User: The target is a DUF488 domain-containing protein from Bacillales: MELYTTGYEGELIDQWVEKLRDAGVTVLVDIRERAISRKKGFSKTALRNQLEANDISYLHYRDLGSPSEIRKKLMRDKDYISFFEQYNQHLNDQEEKLRELATILEHEKACLMCFEKNHRQCHRSAVVERLEKIYPGEVRVEHL

The starting nanobody, numbered sequentially, is: EVQLVESGGGLVQAGGSLRLSCVASGIKLKFREMAWYRQPPGNERDWVATIFLKVIRYADSVKGRFTVSRDNAKNTLYLQMNSLEPEDTATYYCWDQNNEIWGQGTLVTVSS

The two are predicted to dock like this:
Amino acid sequence: MELYTTGYEGELIDQWVEKLRDAGVTVLVDIRERAISRKKGFSKTALRNQLEANDISYLHYRDLGSPSEIRKKLMRDKDYISFFEQYNQHLNDQEEKLRELATILEHEKACLMCFEKNHRQCHRSAVVERLEKIYPGEVRVEHL
Amino acid sequence: EVQLVESGGGLVQAGGSLRLSCVASGIKLKFREMAWYRQPPGNERDWVATIFLKVIRYADSVKGRFTVSRDNAKNTLYLQMNSLEPEDTATYYCWDQNNEIWGQGTLVTVSS
């Protein structure tokens, strides 16, 4: 299974979508709890329209988003260890969504999306690690 | 404005077949996660099938009897229902998962 990840911090929508196309991504999986952004083109409807114009499907898996309470706490204390511990507890309740994601990965080149440029500072890295644990040796990951 | 319009329901005897249609406007079905649900009289809506790109899933109760398909040129989702049983009697709805939009439904009645 091939899995891509990306953030949009510091990026413009046109260049960001071109990056996805160049990687051969066919499905963008938005794992933000709320698909809203002040950055032009990255709120749900505008993002989906741009992706569809480039033959990329859009899915919003809000249940794989980091809950706002733990995200706000992280912004205050920068405690990534606590953040990932709490987010991984949240993921324990998301088995159905993780299996749906894996089913998509059997057929499509999907990319997980959240805000942060650095994937190590984003819940998308926890999703990758959980899939690697469930499917050992079967997931190849590229951070765009 | 996004609209979903189901059609093709009607009265059919047990063992018969029907094909339901869902015509979409305001979206391109080829990119969307779409589903069929049904609501038996006096009951809640039950999931029937989901289609997203190449991935199709069915409820156990309809596997082997129902087939979902899509015609992207007509922007139409289909549900082919074969070997119908009285328990399949329901109002059938198409559903756009990501926009959380329902159609108005089409009634299927299967007589014994």
């Amino acid at each position: 299974m091939e899995l891509y990840t990306t953030g949009y911090e510091g990026e413009l929508i046109d260049q960001w979508v071109e990056k996805l196309r160049d990687a051969g991504v066919t499905v963008l999986v938005d794992i933000r709890e709320r698909a809203i952004s002040r950055k032009k083109g990255f709120s749900k409807t505008a993002l989906r329209n741009q992706l569809e114009a480039n033959d990329i499907s859009y899915l919003h898996y809000r249940d794989l988003g980091s809950p706002s309470e733990i995200r706000k706490k992280l912004m205050r204390d920068k405690d990534y260890i606590s953040f990932f511990e709490q987010y991984n507890q949240h993921l324990n309740d998301q088995e159905e969504k993780l299996r749906e994601l894996a089913t998509i990965l059997e057929h499509e080149k999907a990319c997980l999306m959240c805000f942060e440029k650095n994937h190590r500072q984003c819940h998308r890295s926890a999703v990758v690690e959980r899939l690697e644990k469930i499917y050992p040796g079967e997931v190849r990951v590229e951070h765009l | 404005e996004v609209q979903l319009v189901e059609s093709g329901g009607g009265l059919v005897q047990a063992g018969g077949s029907l094909r339901l249609s869902c015509v979409a406007s305001g979206i391109k079905l080829k990119f969307r996660e779409m589903a069929w649900y049904r609501q038996p009289p006096g009951n809640e809506r039950d999931w029937v099938a989901t289609i997203f790109l190449k991935v199709i899933r069915y409820a156990d109760s309809v596997k082997g009897r129902f087939t979902v398909s899509r015609d992207n040129a007509k922007n139409t989702l289909y549900l082919q229902m074969n070997s119908l049983e009285p328990e399949d009697t329901a109002t059938y709805y198409c559903w756009d998962q990501n926009n959380e939009i329902w159609g108005q439904g089409t009634l299927v009645t299967v007589s014994s």

Nothing here is measured; all structures and effects on binding are model predictions.

In the first round, how would the binder fare with R32K and L53M?

Advisor: Likely far worse than the start. Binder R32 forms a salt bridge with target E52, despite sitting near the like-charged R48, and binder L53 rests against target E108. Both replacements look conservative, yet the variant has no reliable predicted pose, so the contacts cannot explain the drop. The start remains the working design.

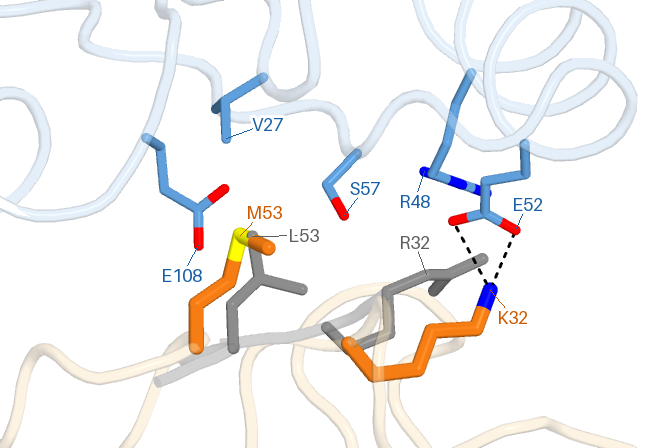
R32K and L53M near target R48, E52 and E108, with old side chains gray, new ones orange and target residues blue. In every panel, a dashed line is a polar contact in that particular model; the text follows the consensus of the predictions, so the two can differ.

User: Are F31E, L53W and N99Q harmful or helpful to the complex?

Advisor: Very harmful, by prediction, with no dependable pose. Binder F31 lies against target E52, D55 and S57, and binder N99 hydrogen-bonds to target R48. A glutamate at 31 might be repelled by those acidic neighbors, though the other replacements could matter as much.

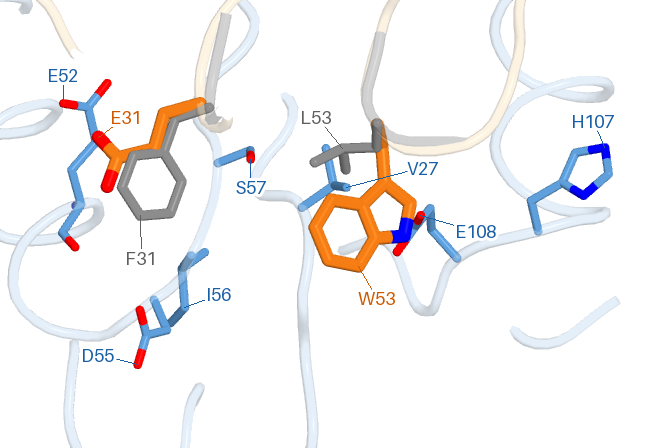
L53W and F31E laid onto the earlier pose, near target E52, D55, S57 and E108.

User: Do V55N and N99Q sacrifice binding strength?

Advisor: Yes, predicted strength falls sharply, and the binder's placement is again uncertain. Binder V55 nestles against T103 and H107 on a target helix, where polar asparagine may fit less well. N99Q appears in this loss and the previous one, but never alone.

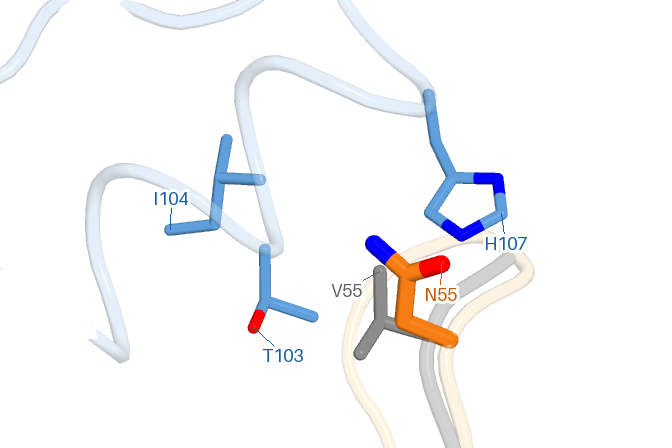
V55N laid onto the earlier pose, near target T103, I104 and H107.

User: How would K30G with N98F compare with the working design?

Advisor: Likely worse. Glycine gives up binder K30's faint contact with target D55. Binder N98 makes hydrogen bonds involving backbone atoms with target K44 and Y58, whereas F98 lies against K44, R48 and Y58. Binder N99 also loses its bond to R48. The new packing may not repay these polar losses.

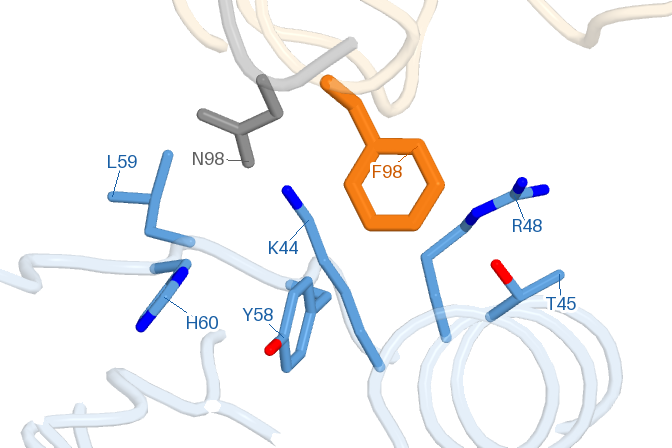
N98F beside target K44, R48 and Y58.

User: Do E33Y, K54R and Q97R help or harm?

Advisor: They are predicted to help greatly, and this becomes the working design. Binder Y33 keeps the old contact with target L59 and adds packing and a hydrogen bond with target E100. Binder K54 only grazes target E108, but R54 forms a salt bridge and a backbone hydrogen bond there, and also packs against H107 and bonds to its backbone. Binder Q97 has no steady partner, while R97 lies against target Y61 and pairs with target E100.

Serving these two glutamates plausibly outweighs the loss of binder V55's contact with T103 and N99's bond to R48, though no single replacement can take the credit.

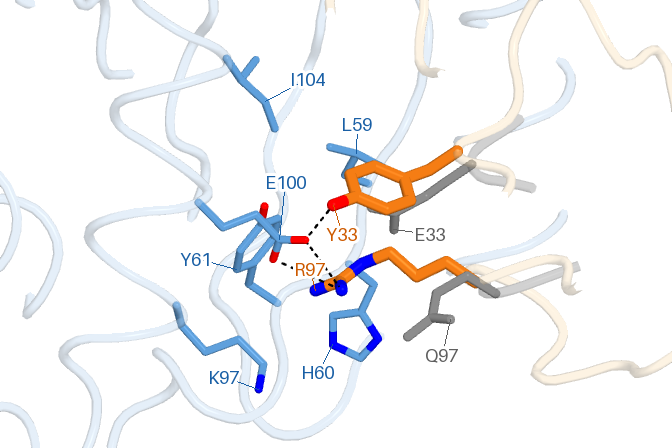
E33Y and Q97R near target L59, Y61 and E100.

User: Is binding strength given up with K30D, F31L, F52L and L53S?

Advisor: Yes, the expected loss is large, with no trustworthy pose. In the working design, binder K30 forms a salt bridge with target D55, which aspartate would probably repel. Binder F52 covers target V27, S57, L59 and I104, a mostly hydrophobic patch. Shrinking it along with F31 and L53 may strip away too much packing.

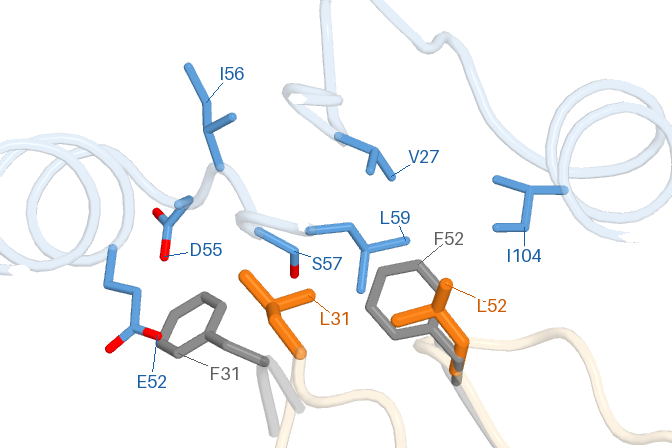
F52L and F31L laid onto the earlier pose, near target V27, E52, D55, L59 and I104.

User: How would the binder do with F52S and L53I?

Advisor: Likely far worse, and it finds no convincing placement. Small, polar serine probably leaves the patch under binder F52 uncovered. Isoleucine also changes the shape facing target E108, and the two effects cannot be separated.

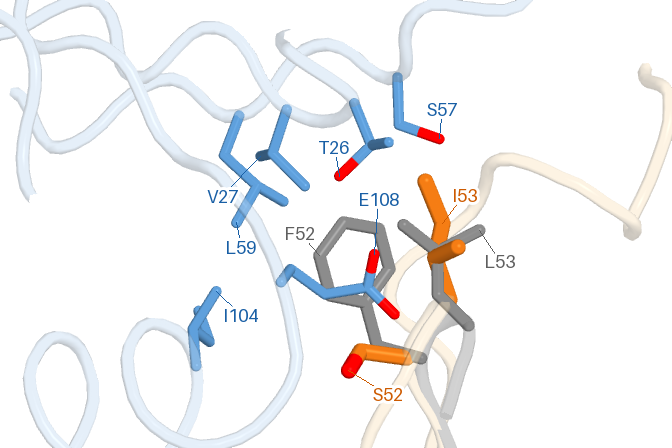
F52S and L53I laid onto the earlier pose, near target V27, L59, I104 and E108.

User: Are Y33L and R97T good or bad for the complex?

Advisor: Very bad, according to the predictions. Binder L33 still touches target L59 but no longer engages target E100, and binder T97 keeps neither the salt bridge there nor the contact with Y61. Binder R54 also loses some hold on target H107 and E108. Abandoning E100 from both positions is a plausible cause.

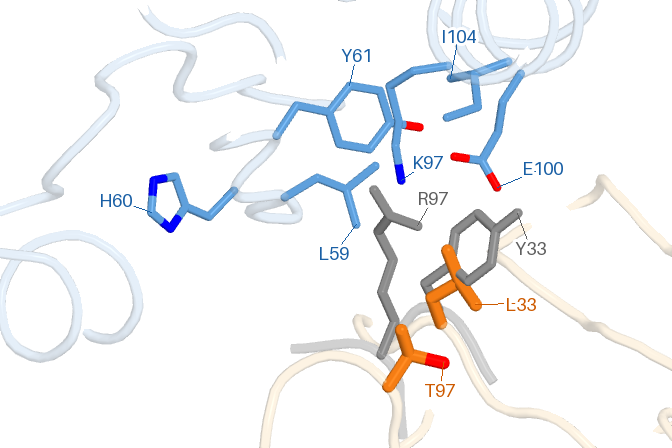
Y33L and R97T near target L59, Y61 and E100.

User: Do R32H, Y33L, R97E and N98F cost binding strength?

Advisor: Yes, a great deal in the model. Binder H32 trades a salt bridge for hydrogen bonds to target R48 and E52, and binder F98 lies against K44, R48 and Y58. L33 again lets go of target E100, while binder E97 only brushes L59 and H60, its charge now matching its former partner's. Binder R57 picks up a salt bridge to E100, apparently too little compensation, and binder F31 and R54 each lose a backbone hydrogen bond.

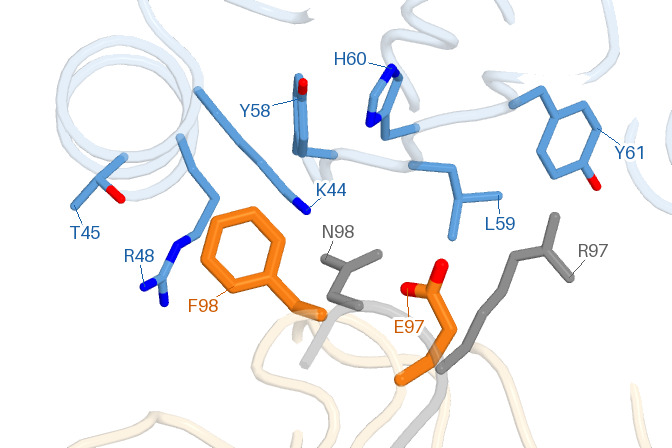
N98F and R97E near target K44, R48, Y58, L59 and H60.

User: Where would F31R, R32M, F52Y and R54Y leave the binder?

Advisor: Likely far below the working design, without a credible pose. The replacements remove the charges that pair with target E52 and E108, take away binder F31's ring, and add a hydroxyl to the ring covering target V27 and L59. Any of these could contribute.

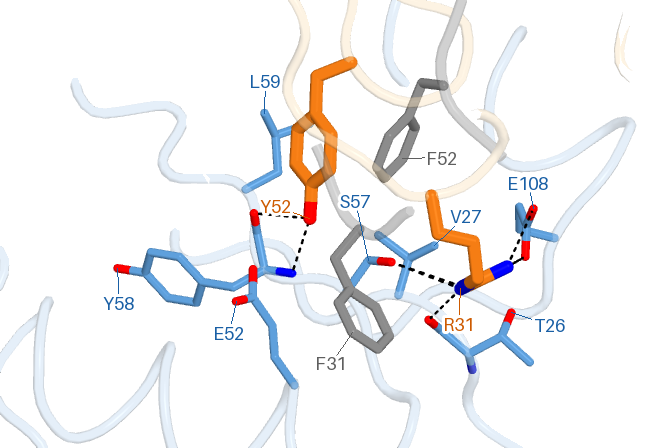
F31R and F52Y near target V27, E52, S57 and L59.

User: Do F31Y and F52L benefit or hurt the complex?

Advisor: They are predicted to hurt. Binder Y31 keeps the ring's contacts and adds a hydrogen bond to target D55, but binder K30 loses its salt bridge to that residue. Binder L52 still reaches target V27, L59 and I104 but not S57, and binder R54 stops packing against H107. Leucine thus allows a pose, though it may fill the patch less well.

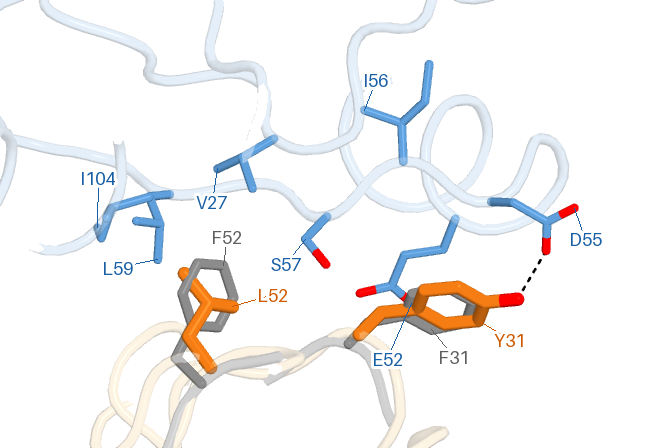
F31Y and F52L near target V27, D55, S57, L59 and I104.

User: Do R32H, Y33L and N98F weaken binding?

Advisor: Yes, predicted binding weakens. Binder H32 hydrogen-bonds to target E52 in place of the salt bridge, F98 swaps hydrogen bonds for packing, and L33 loses target E100. Yet the drop is smaller than in the ninth round, which differs only by R97E. That suggests arginine suits binder position 97 better than glutamate.

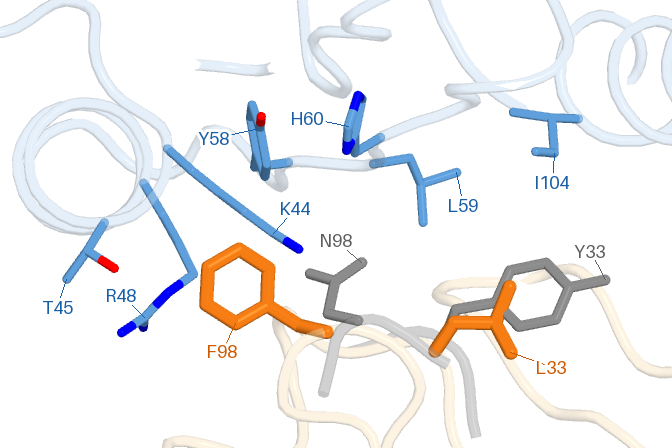
N98F and Y33L near target K44, R48, Y58 and L59.

User: How would R32Q, L53S, R57I and R97K fare?

Advisor: Likely worse. Binder Q32 and S53 hydrogen-bond to target E52 and E108, replacing a salt bridge and a packing contact, and binder I57 touches T103 as arginine does. Binder K97 keeps target Y61 but misses the salt bridge to E100, so positive charge alone seems insufficient. Binder N98 gains a bond to target H60's backbone, while F31 and R54 lose contacts.

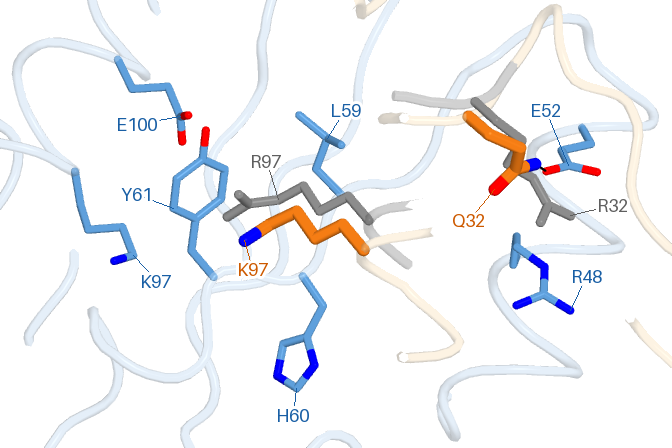
R97K and R32Q near target E52, Y61 and E100.

User: Are R57W and N98F helpful or harmful?

Advisor: Helpful, by prediction, and this is the new working design. Binder R57 packs only against target T103, whereas tryptophan's broad ring spans E100, T103 and I104 along the helix. F98 again replaces hydrogen bonds with packing against target K44, R48 and Y58. Binder L53 gains target S57, while R54 loses its backbone bond to E108. Since N98F also appears in losing variants, W57 is a tempting explanation, but it is never tested alone.

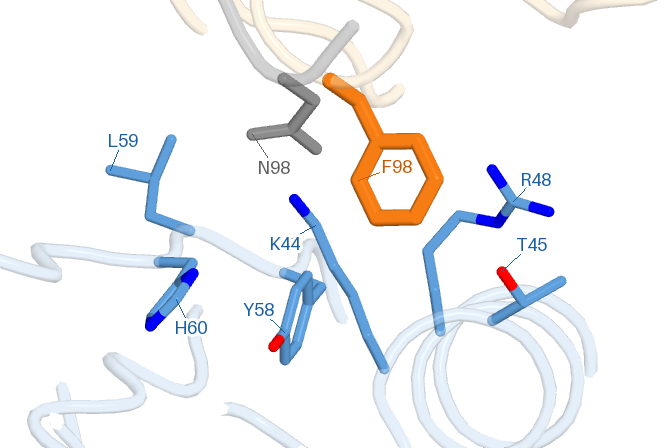
N98F beside target K44, R48, Y58 and L59.

User: Do L29V, K30R, R32H and N99F sacrifice binding strength?

Advisor: No, predicted strength improves, and these are carried forward. Binder K30 by now only skims target D55, and R30 restores the salt bridge. Binder H32 hydrogen-bonds to target R48 and E52, probably easing the repulsion between two arginines, although R32H also appears in earlier losses. Binder F99 lies against R48, where N99 no longer has a steady contact. Neither residue at binder position 29 steadily touches the target. Binder L53 also gains target V27, and R54 recovers its backbone bond to E108.

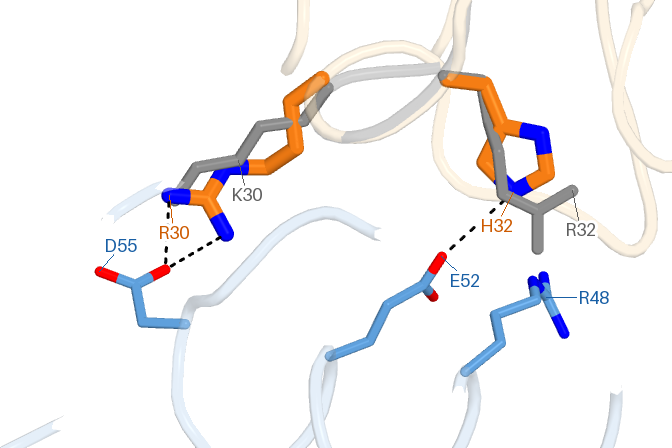
R32H and K30R near target R48, E52 and D55.

User: Which design is best overall?

Advisor: This last one, predicted to be far better than the start, with a confidently modelled interface: EVQLVESGGGLVQAGGSLRLSCVASGIKVRFHYMAWYRQPPGNERDWVATIFLRVIWYADSVKGRFTVSRDNAKNTLYLQMNSLEPEDTATYYCWDRFFEIWGQGTLVTVSS

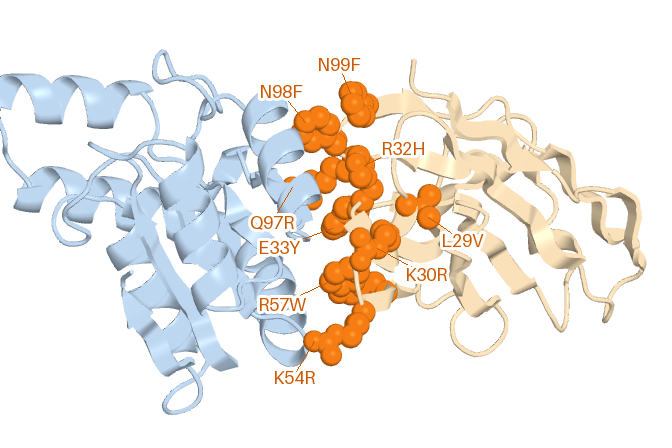
The final complex, with the target pale blue, the binder pale orange and side chains that differ from the start as orange spheres.

User: What does this target want from a binder?

Advisor: The predictions favor partners for its acidic residues: binder R97 and Y33 for target E100, R54 for E108, and R30 for D55. They also favor broad rings: binder F52 over target V27, L59 and I104, W57 along the neighboring helix, and F31 against E52, D55 and S57. Binder L53 and V55 add nonpolar packing near target E108 and H107. Around target R48, the best design uses hydrogen-bonding H32 and aromatic F98 and F99.

They argue against acidic side chains at binder positions 30, 31 and 97, shrinking F52, and giving up the bonds to target E100. Because replacements always come in groups, most of these preferences are inferences from combinations.